User: Which surface does this 69-residue minibinder cover on its target, a DUF4352 domain-containing protein from Flavobacteriales?

Target: MKKLIICMSALALFACKDEKKETTVTTTQNVDTTNLKEQTPVEKATPIAESPTALSTKTVNNDVVTVTKAKVIGKVLYVELIVKNTEDSSLYVMNIQEINYIDDVEAKKHEILKDDEGQYQASPLQSSRGSKLQMSTSESQPEVLISLRFPAPPETSKTITLNMPDFGSFDAINITR

Starting binder: MTLNGFIDSAVEYIDDIEDAKRFFKKFRRLFLRGKYGEAERYMKRELKDAPEDIRAELLRQYRELVAQQ

Predicted complex (target, then binder):
């Protein structure tokens, strides 16, 4: 049942009341627990100069997908990607359980963290359910930021391989601490 | 409301990911070519298993989107 208020957006929800309460956010743990740093910072709309870091890049459809961050803070590995549209529009939809990274030390698969409410620490989430990552790109939305949080790899890890169904694998990404 | 915003909302109710991606491409193509009735029928078919209140609201929004063209 769904009180659904949240986002179930079927949208009627959006139409009626969703605008009232979207608190996205924080949570505590940023580390082993999935966290929703409250209000995803992204919303603060600080226009940010894009980092020039390009840890890995590839073309998917007519979009350029770049891994721009892979940083360990505490017990969490923070990964960011930017999907930049060059022409046409594309939709990306992925089961979050199929997004993972493999560490270079134990060769173990690590999956996206969940917060203390059971939501995946990943964005952009499909709003009706929270089990899929979903975004589209177009001329009117030419860049989309993807943020993922995973458990940190072993302390001696130097690289990871990130797997995302719609984008394939990004091999041997250097991580920072 | 934008076309891609509408499609993003509808796609959340198509469980099969490949069907959702196909819907995005085909529905968008029909709409951009002005084939609004054909796009509406395609949407109704692809969303037939969604809850009825959701289908009704998406149809209302689609018709509003068409009226804005």
């Amino acid at each position: 049942m769904k009180k659904l208020i949240i986002c179930m957006s079927a949208l009627a929800l959006f139409a009626c009341k969703d605008e009232k309460k979207e608190t996205t956010v924080t949570t505590t743990q940023n580390v082993d627990t999935t966290n929703l740093k409250e209000q995803t910072p992204v919303e603060k709309a600080t226009p940010i100069a894009e980092s020039p870091t390009a840890l890995s890049t590839k073309t998917v459809n007519n979009d350029v997908v770049t891994v721009t961050k892979a940083k360990v803070i505490g017990k969490v590995l923070y990964v960011e990607l930017i999907v930049k549209n060059t022409e046409d529009s594309s939709l990306y939809v992925m089961n979050i359980q199929e997004i993972n990274y493999i560490d270079d030390v134990e060769a173990k698969k690590h999956e996206i963290l969940k917060d203390d409410e059971g939501q995946y620490q990943a964005s952009p989430l499909q709003s009706s359910r929270g089990s899929k990552l979903q975004m589209s790109t177009s001329e009117s939305q030419p860049e989309v930021l993807i943020s993922l949080r995973f458990p940190a790899p072993p302390e001696t890890s130097k690289t990871i391989t990130l797997n995302m169904p719609d984008f394939g694998s990004f091999d041997a990404i250097n991580i920072t601490r | 409301m934008t076309l891609n915003g509408f499609i993003d909302s509808a796609v959340e109710y198509i469980d099969d990911i490949e069907d959702a991606k196909r819907f995005f491409k085909k529905f968008r193509r029909l709409f951009l070519r002005g084939k609004y009735g054909e796009a509406e029928r395609y949407m109704k078919r692809e969303l037939k298993d969604a809850p009825e209140d959701i289908r009704a609201e998406l149809l209302r929004q689609y018709r509003e989107l068409v009226a804005q063209q």

Model: Its first two helices lie across the target's strands around Leu91, Val93 and Lys132 to Ser136, reaching loop residues such as Ser89, Gln126 and Asp166. All structures and binding effects here are computed, not measured. Each variant is compared with the template, the best design so far.

User: The binder's Asp8, in helix 1, hydrogen-bonds to the target's Ser136 and, through its backbone, to Gln134. Does D8E favour binding?

Model: It does, in the prediction, and becomes the template. Glu8 keeps both bonds, adds one to the backbone of Ser136 and packs against Gln134 and Met135, probably thanks to its extra methylene. As the pose shifts, the binder's Asn4 gains bonds to the target's Ser136 and Thr137 backbone, while the binder's Glu12 loses one to the backbone of Ser128.

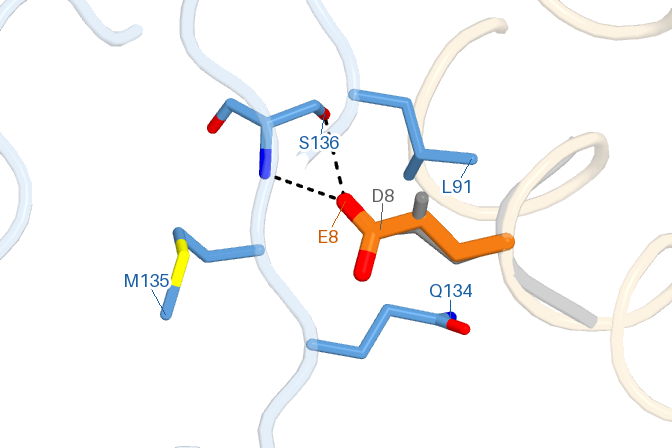
D8E near the target's Gln134, Met135 and Ser136, with the old side chain gray, the new one orange and target residues blue. Here and below, any dashes link polar atoms that lie close in one sampled model; the discussion ignores those that don't recur across predictions.

User: Ala20, in the binder's helix 2, only grazes the target's Leu91. Does the A20M variant bind more tightly?

Model: Yes, tighter binding is predicted, and Met20 joins Glu8 in the template. It rests on the target's Val93 and Lys132. A long, flexible nonpolar side chain likely fills space that alanine cannot, and lysine's hydrocarbon stem can serve as a packing surface.

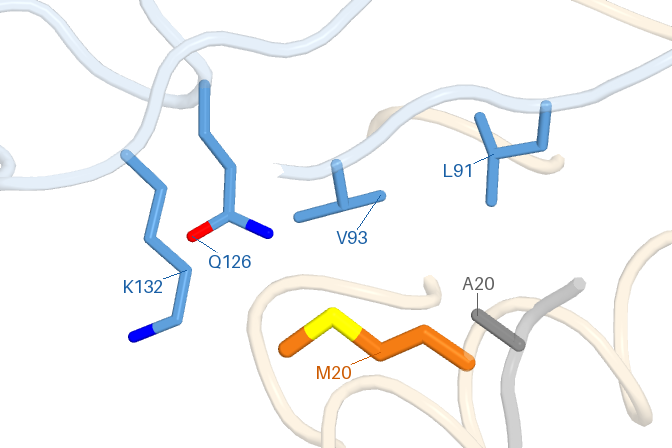
A20M with the target's Leu91, Val93 and Lys132.

User: The binder's Phe6, in helix 1, has no lasting target contact. Does F6Y improve complementarity?

Model: No, modelled binding is unchanged. The added hydroxyl finds no steady partner on the target, and Phe6 stays.

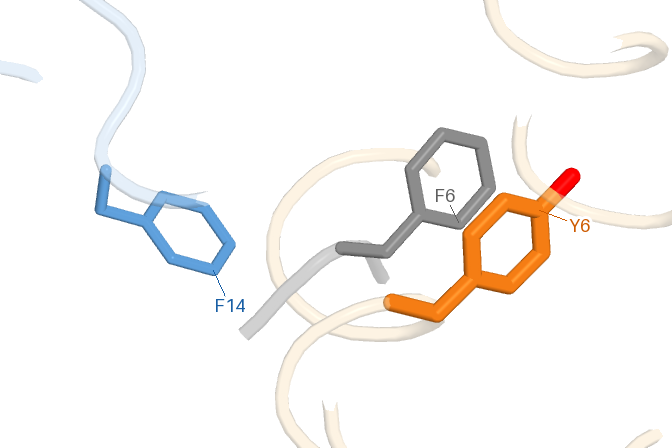
F6Y with the target's Phe14.

User: The binder's Met20 lies against the target's Val93 and Lys132. Does M20E help or hinder binding?

Model: It is predicted to hinder it, so Met20 stays. Glu20 forms a salt bridge with Lys132 and a hydrogen bond to the target's Gln126, but no longer packs on Val93. The polar gains apparently fail to repay the lost nonpolar contact and the cost of stripping water from a carboxylate.

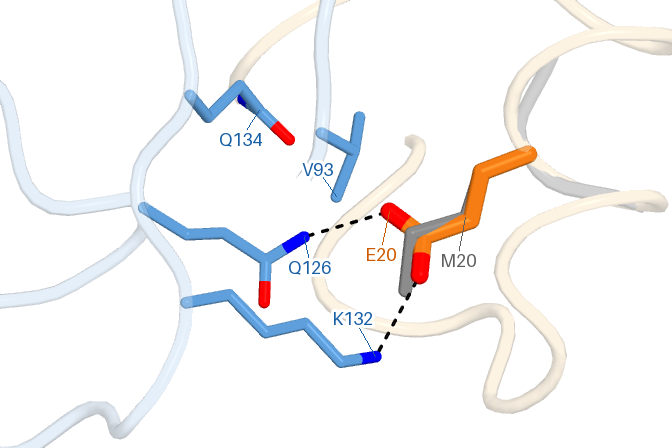
M20E with the target's Val93, Gln126 and Lys132.

User: Ser9, in the binder's helix 1, makes no steady target contact. Is binding tighter with S9W?

Model: No, predicted binding is essentially the same. Even tryptophan's large ring finds no lasting hold here, and the change is dropped.

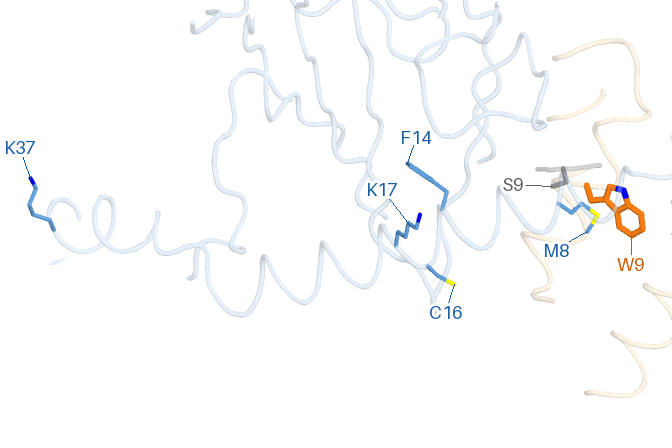
S9W with the target's Met8, Phe14 and Cys16.

User: The binder's Gln68, at the end of helix 4, also lacks a stable contact. Does Q68W improve the fit?

Model: No, computed binding stays level. Trp68 does not settle on the target either, so glutamine remains.

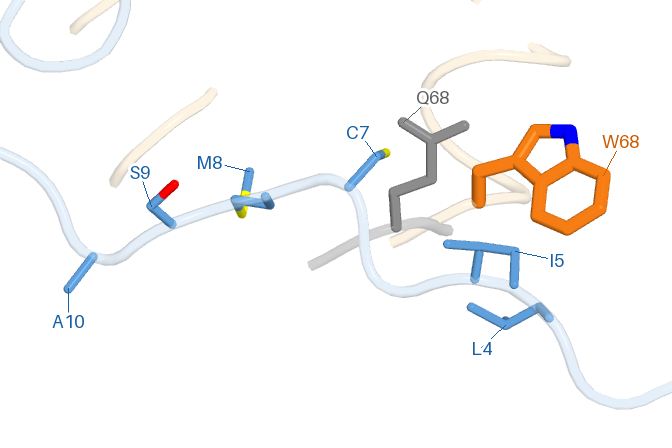
Q68W with the target's Leu4, Ile5 and Met8.

User: Gly5, in the binder's helix 1, has no regular partner on the target. Does G5Y favour binding or disfavour it?

Model: Neither, the prediction suggests. Tyr5 hydrogen-bonds to the backbone of the target's Lys3, but that lies outside the main site and seems to add little. Gly5 stays.

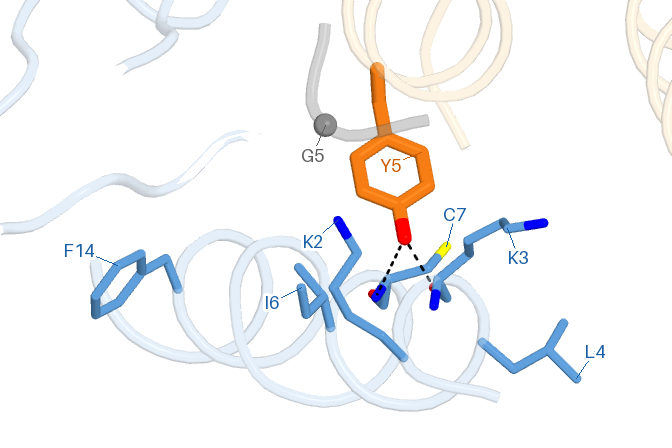
G5Y with the target's Lys2, Lys3 and Leu4.

User: The binder's Met1, ahead of helix 1, has no steady target contact. Does the M1Q variant hold on more tightly?

Model: No, it is expected to bind about equally. Gln1 is just as unengaged, and the template stands.

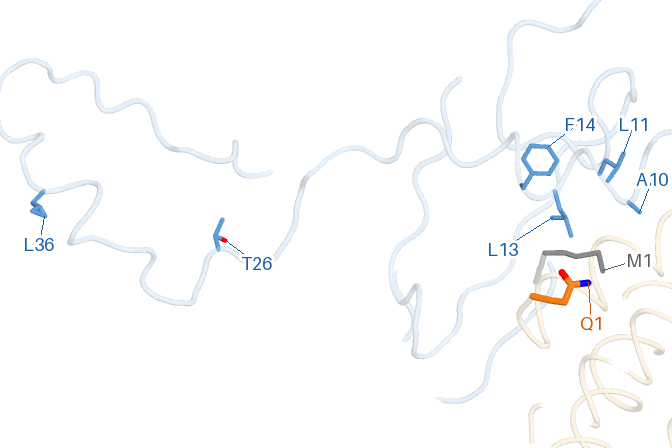
M1Q with the target's Ala10, Leu11 and Leu13.

User: Phe24, in the binder's helix 2, sits against the target's Ser89, Ser90, Leu91 and Ser136. Does F24L improve complementarity?

Model: No, predicted binding is far worse, and Phe24 is kept. Leu24 touches the target's Leu91, Tyr92 and Val93 instead. The binder's Asn4 trades its bonds to Ser136 and Thr137 for one to Ser89, and its Glu8 leaves Met135. The broad, flat ring probably sets the position of both helices in a way that branched leucine cannot.

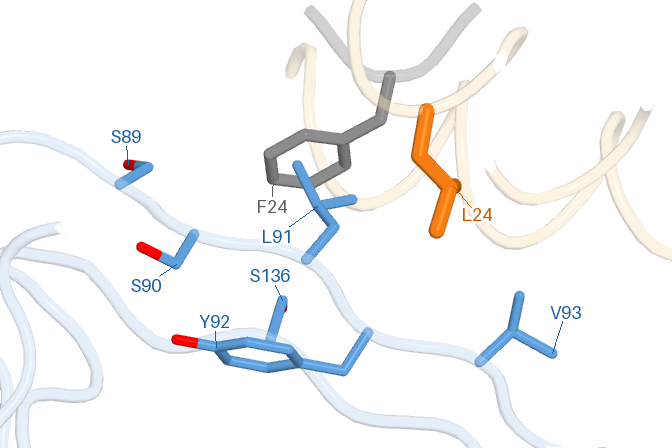
F24L with the target's Ser89 to Val93 and Ser136.

User: The binder's Gln61, in helix 4, makes no lasting contact. Is Q61E good or bad for binding?

Model: Neither, by the prediction. Glu61 merely brushes the target's Leu4 and Ile6, which offer its charge no partner. Gln61 stays.

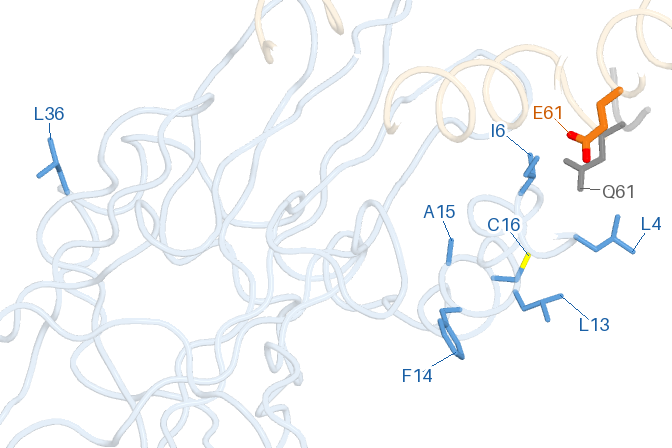
Q61E with the target's Leu4 and Ile6.

User: Ile17, early in the binder's helix 2, leans on the target's Val93 and Lys132. Does the I17P variant bind more tightly?

Model: No, modelled binding is weaker, so Ile17 remains. Pro17 touches the same two residues, but the shifted pose brings the binder's Glu18 near the target's Asp166. Repulsion between those acids may contribute, as may proline's smaller, rigid side chain.

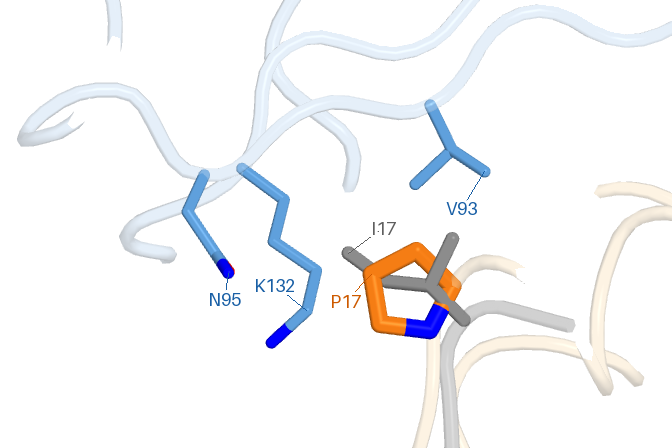
I17P with the target's Val93, Asn95 and Lys132.

User: The binder's Ile54, in helix 4, has no steady target contact. Does I54K make a better interface?

Model: No, predicted binding is unchanged. Lys54 lies away from the target, and the change is not kept.

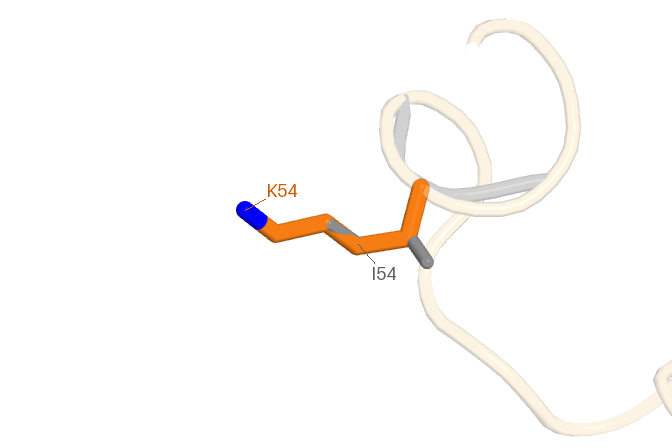
I54K, with no target residue close enough to be drawn.

User: In the template, the binder's Glu12, in helix 1, packs against the target's Gln126. Does E12K favour binding?

Model: It seems neutral in the prediction, and Glu12 stays. Lys12 keeps that contact, though the binder's Glu8 stops packing on Gln134. Tolerance of a reversed charge suggests that this position contributes little electrostatically.

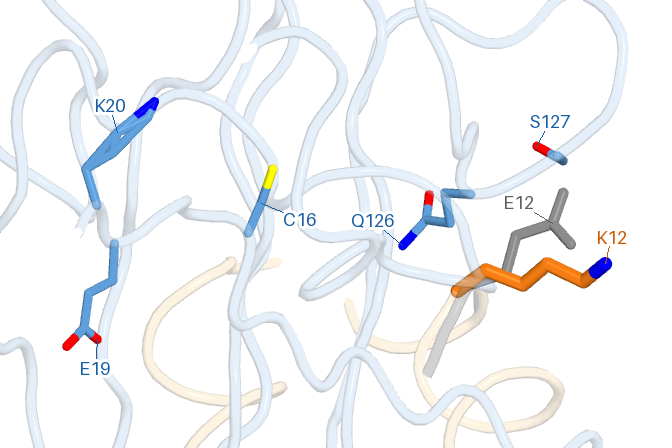
E12K with the target's Gln126 and Ser127.

User: The binder's Glu8 bonds to the target's Gln134 and Ser136 and packs on Gln134 and Met135. Is binding tighter with E8Y?

Model: No, it is predicted to weaken, so Glu8 stays. Tyr8 packs more widely, over the target's Leu91 and Gln134 to Ser136, and bonds to Gln134. However, it makes no hydrogen bond to Ser136, and the binder's Asn4 loses its bonds to Ser136 and Thr137. That polar network appears to matter more than extra packing.

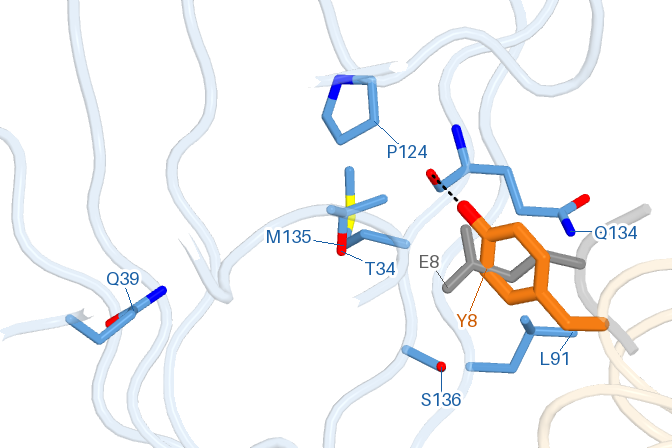
E8Y with the target's Leu91, Gln134, Met135 and Ser136.

User: The binder's Thr2, before helix 1, has no stable partner on the target. Does T2V improve complementarity?

Model: No, computed binding holds steady. Swapping a hydroxyl for a methyl creates no lasting contact, and Thr2 stays.

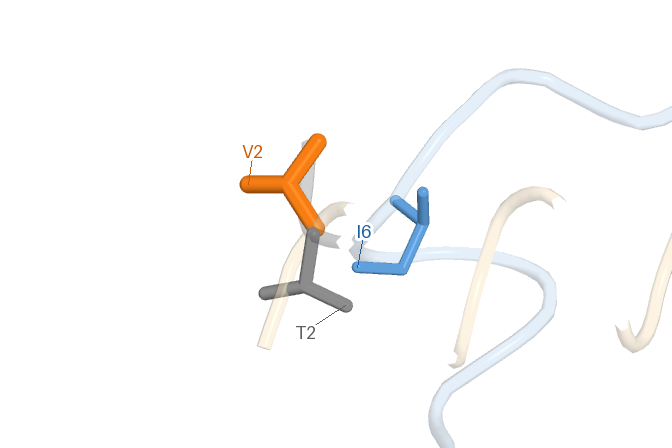
T2V with the target's Ile6.

User: Back at the binder's Glu8, which engages the target's Gln134, Met135 and Ser136, does E8R favour binding or disfavour it?

Model: It strongly disfavours predicted binding, and Glu8 is retained. Arg8 still bonds to Gln134 and Ser136, but loses the packing and the bond to the Ser136 backbone. The binder's Asn4 also lets go of Ser136. Arginine's tip donates hydrogen bonds, whereas this spot probably wants an acceptor. The remaining contacts resemble those of Asp8, so contacts alone may not explain the size of the drop.

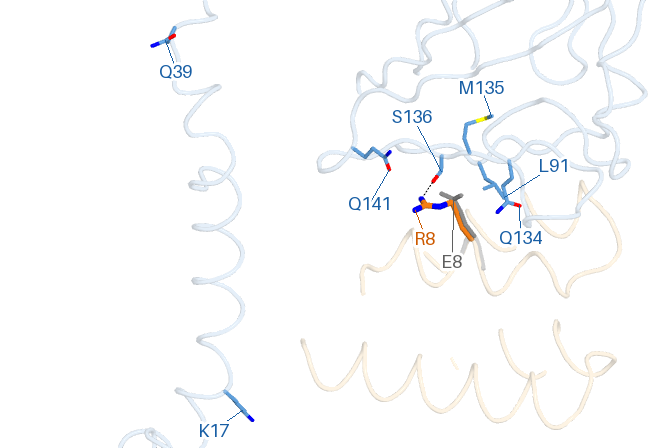
E8R with the target's Leu91, Gln134, Met135 and Ser136.

User: The binder's Glu12 rests on the target's Gln126. Does the E12Y variant bind more tightly?

Model: No, predicted binding is essentially unchanged. Tyr12 covers the target's Ser127 as well as Gln126 without evident benefit, so Glu12 stays.

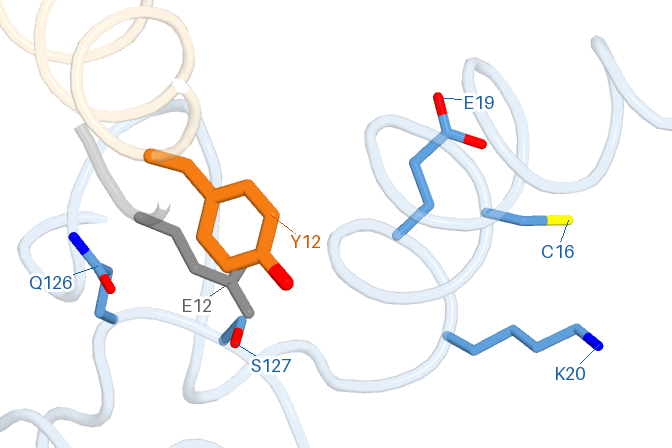
E12Y with the target's Gln126 and Ser127.

User: Which design comes out best?

Model: The one carrying D8E and A20M. It is predicted to bind far better than the start, with a confidently modelled interface.

Final binder: MTLNGFIESAVEYIDDIEDMKRFFKKFRRLFLRGKYGEAERYMKRELKDAPEDIRAELLRQYRELVAQQ

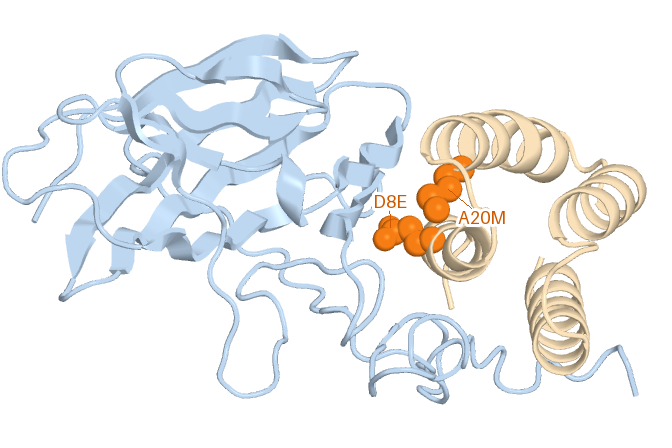
The final complex, with the target pale blue, the binder pale orange and the changed side chains as orange spheres.

User: What does this target want from a binder?

Model: The predictions favor glutamate at binder position 8, long enough to reach the target's Ser136 backbone and accompanied by Asn4 bonding to Ser136 and Thr137. On helix 2 they favor nonpolar packing: Ile17 and Met20 over the target's Val93 and Lys132, and the Phe24 ring across Ser89 to Leu91 and Ser136. The binder's Lys21 pairs with Asp166 and its Arg28 bonds to Ser89, though neither these two nor Asn4 is tested by a change.

Binder position 12 accepts acidic, basic or aromatic side chains, and the changes tried at positions without steady contacts bring no predicted gain. The pose shifts in every variant, so the reasons remain inferences. The predictions argue against tyrosine at 8, proline at 17 and glutamate at 20, and most strongly against arginine at 8 and leucine at 24.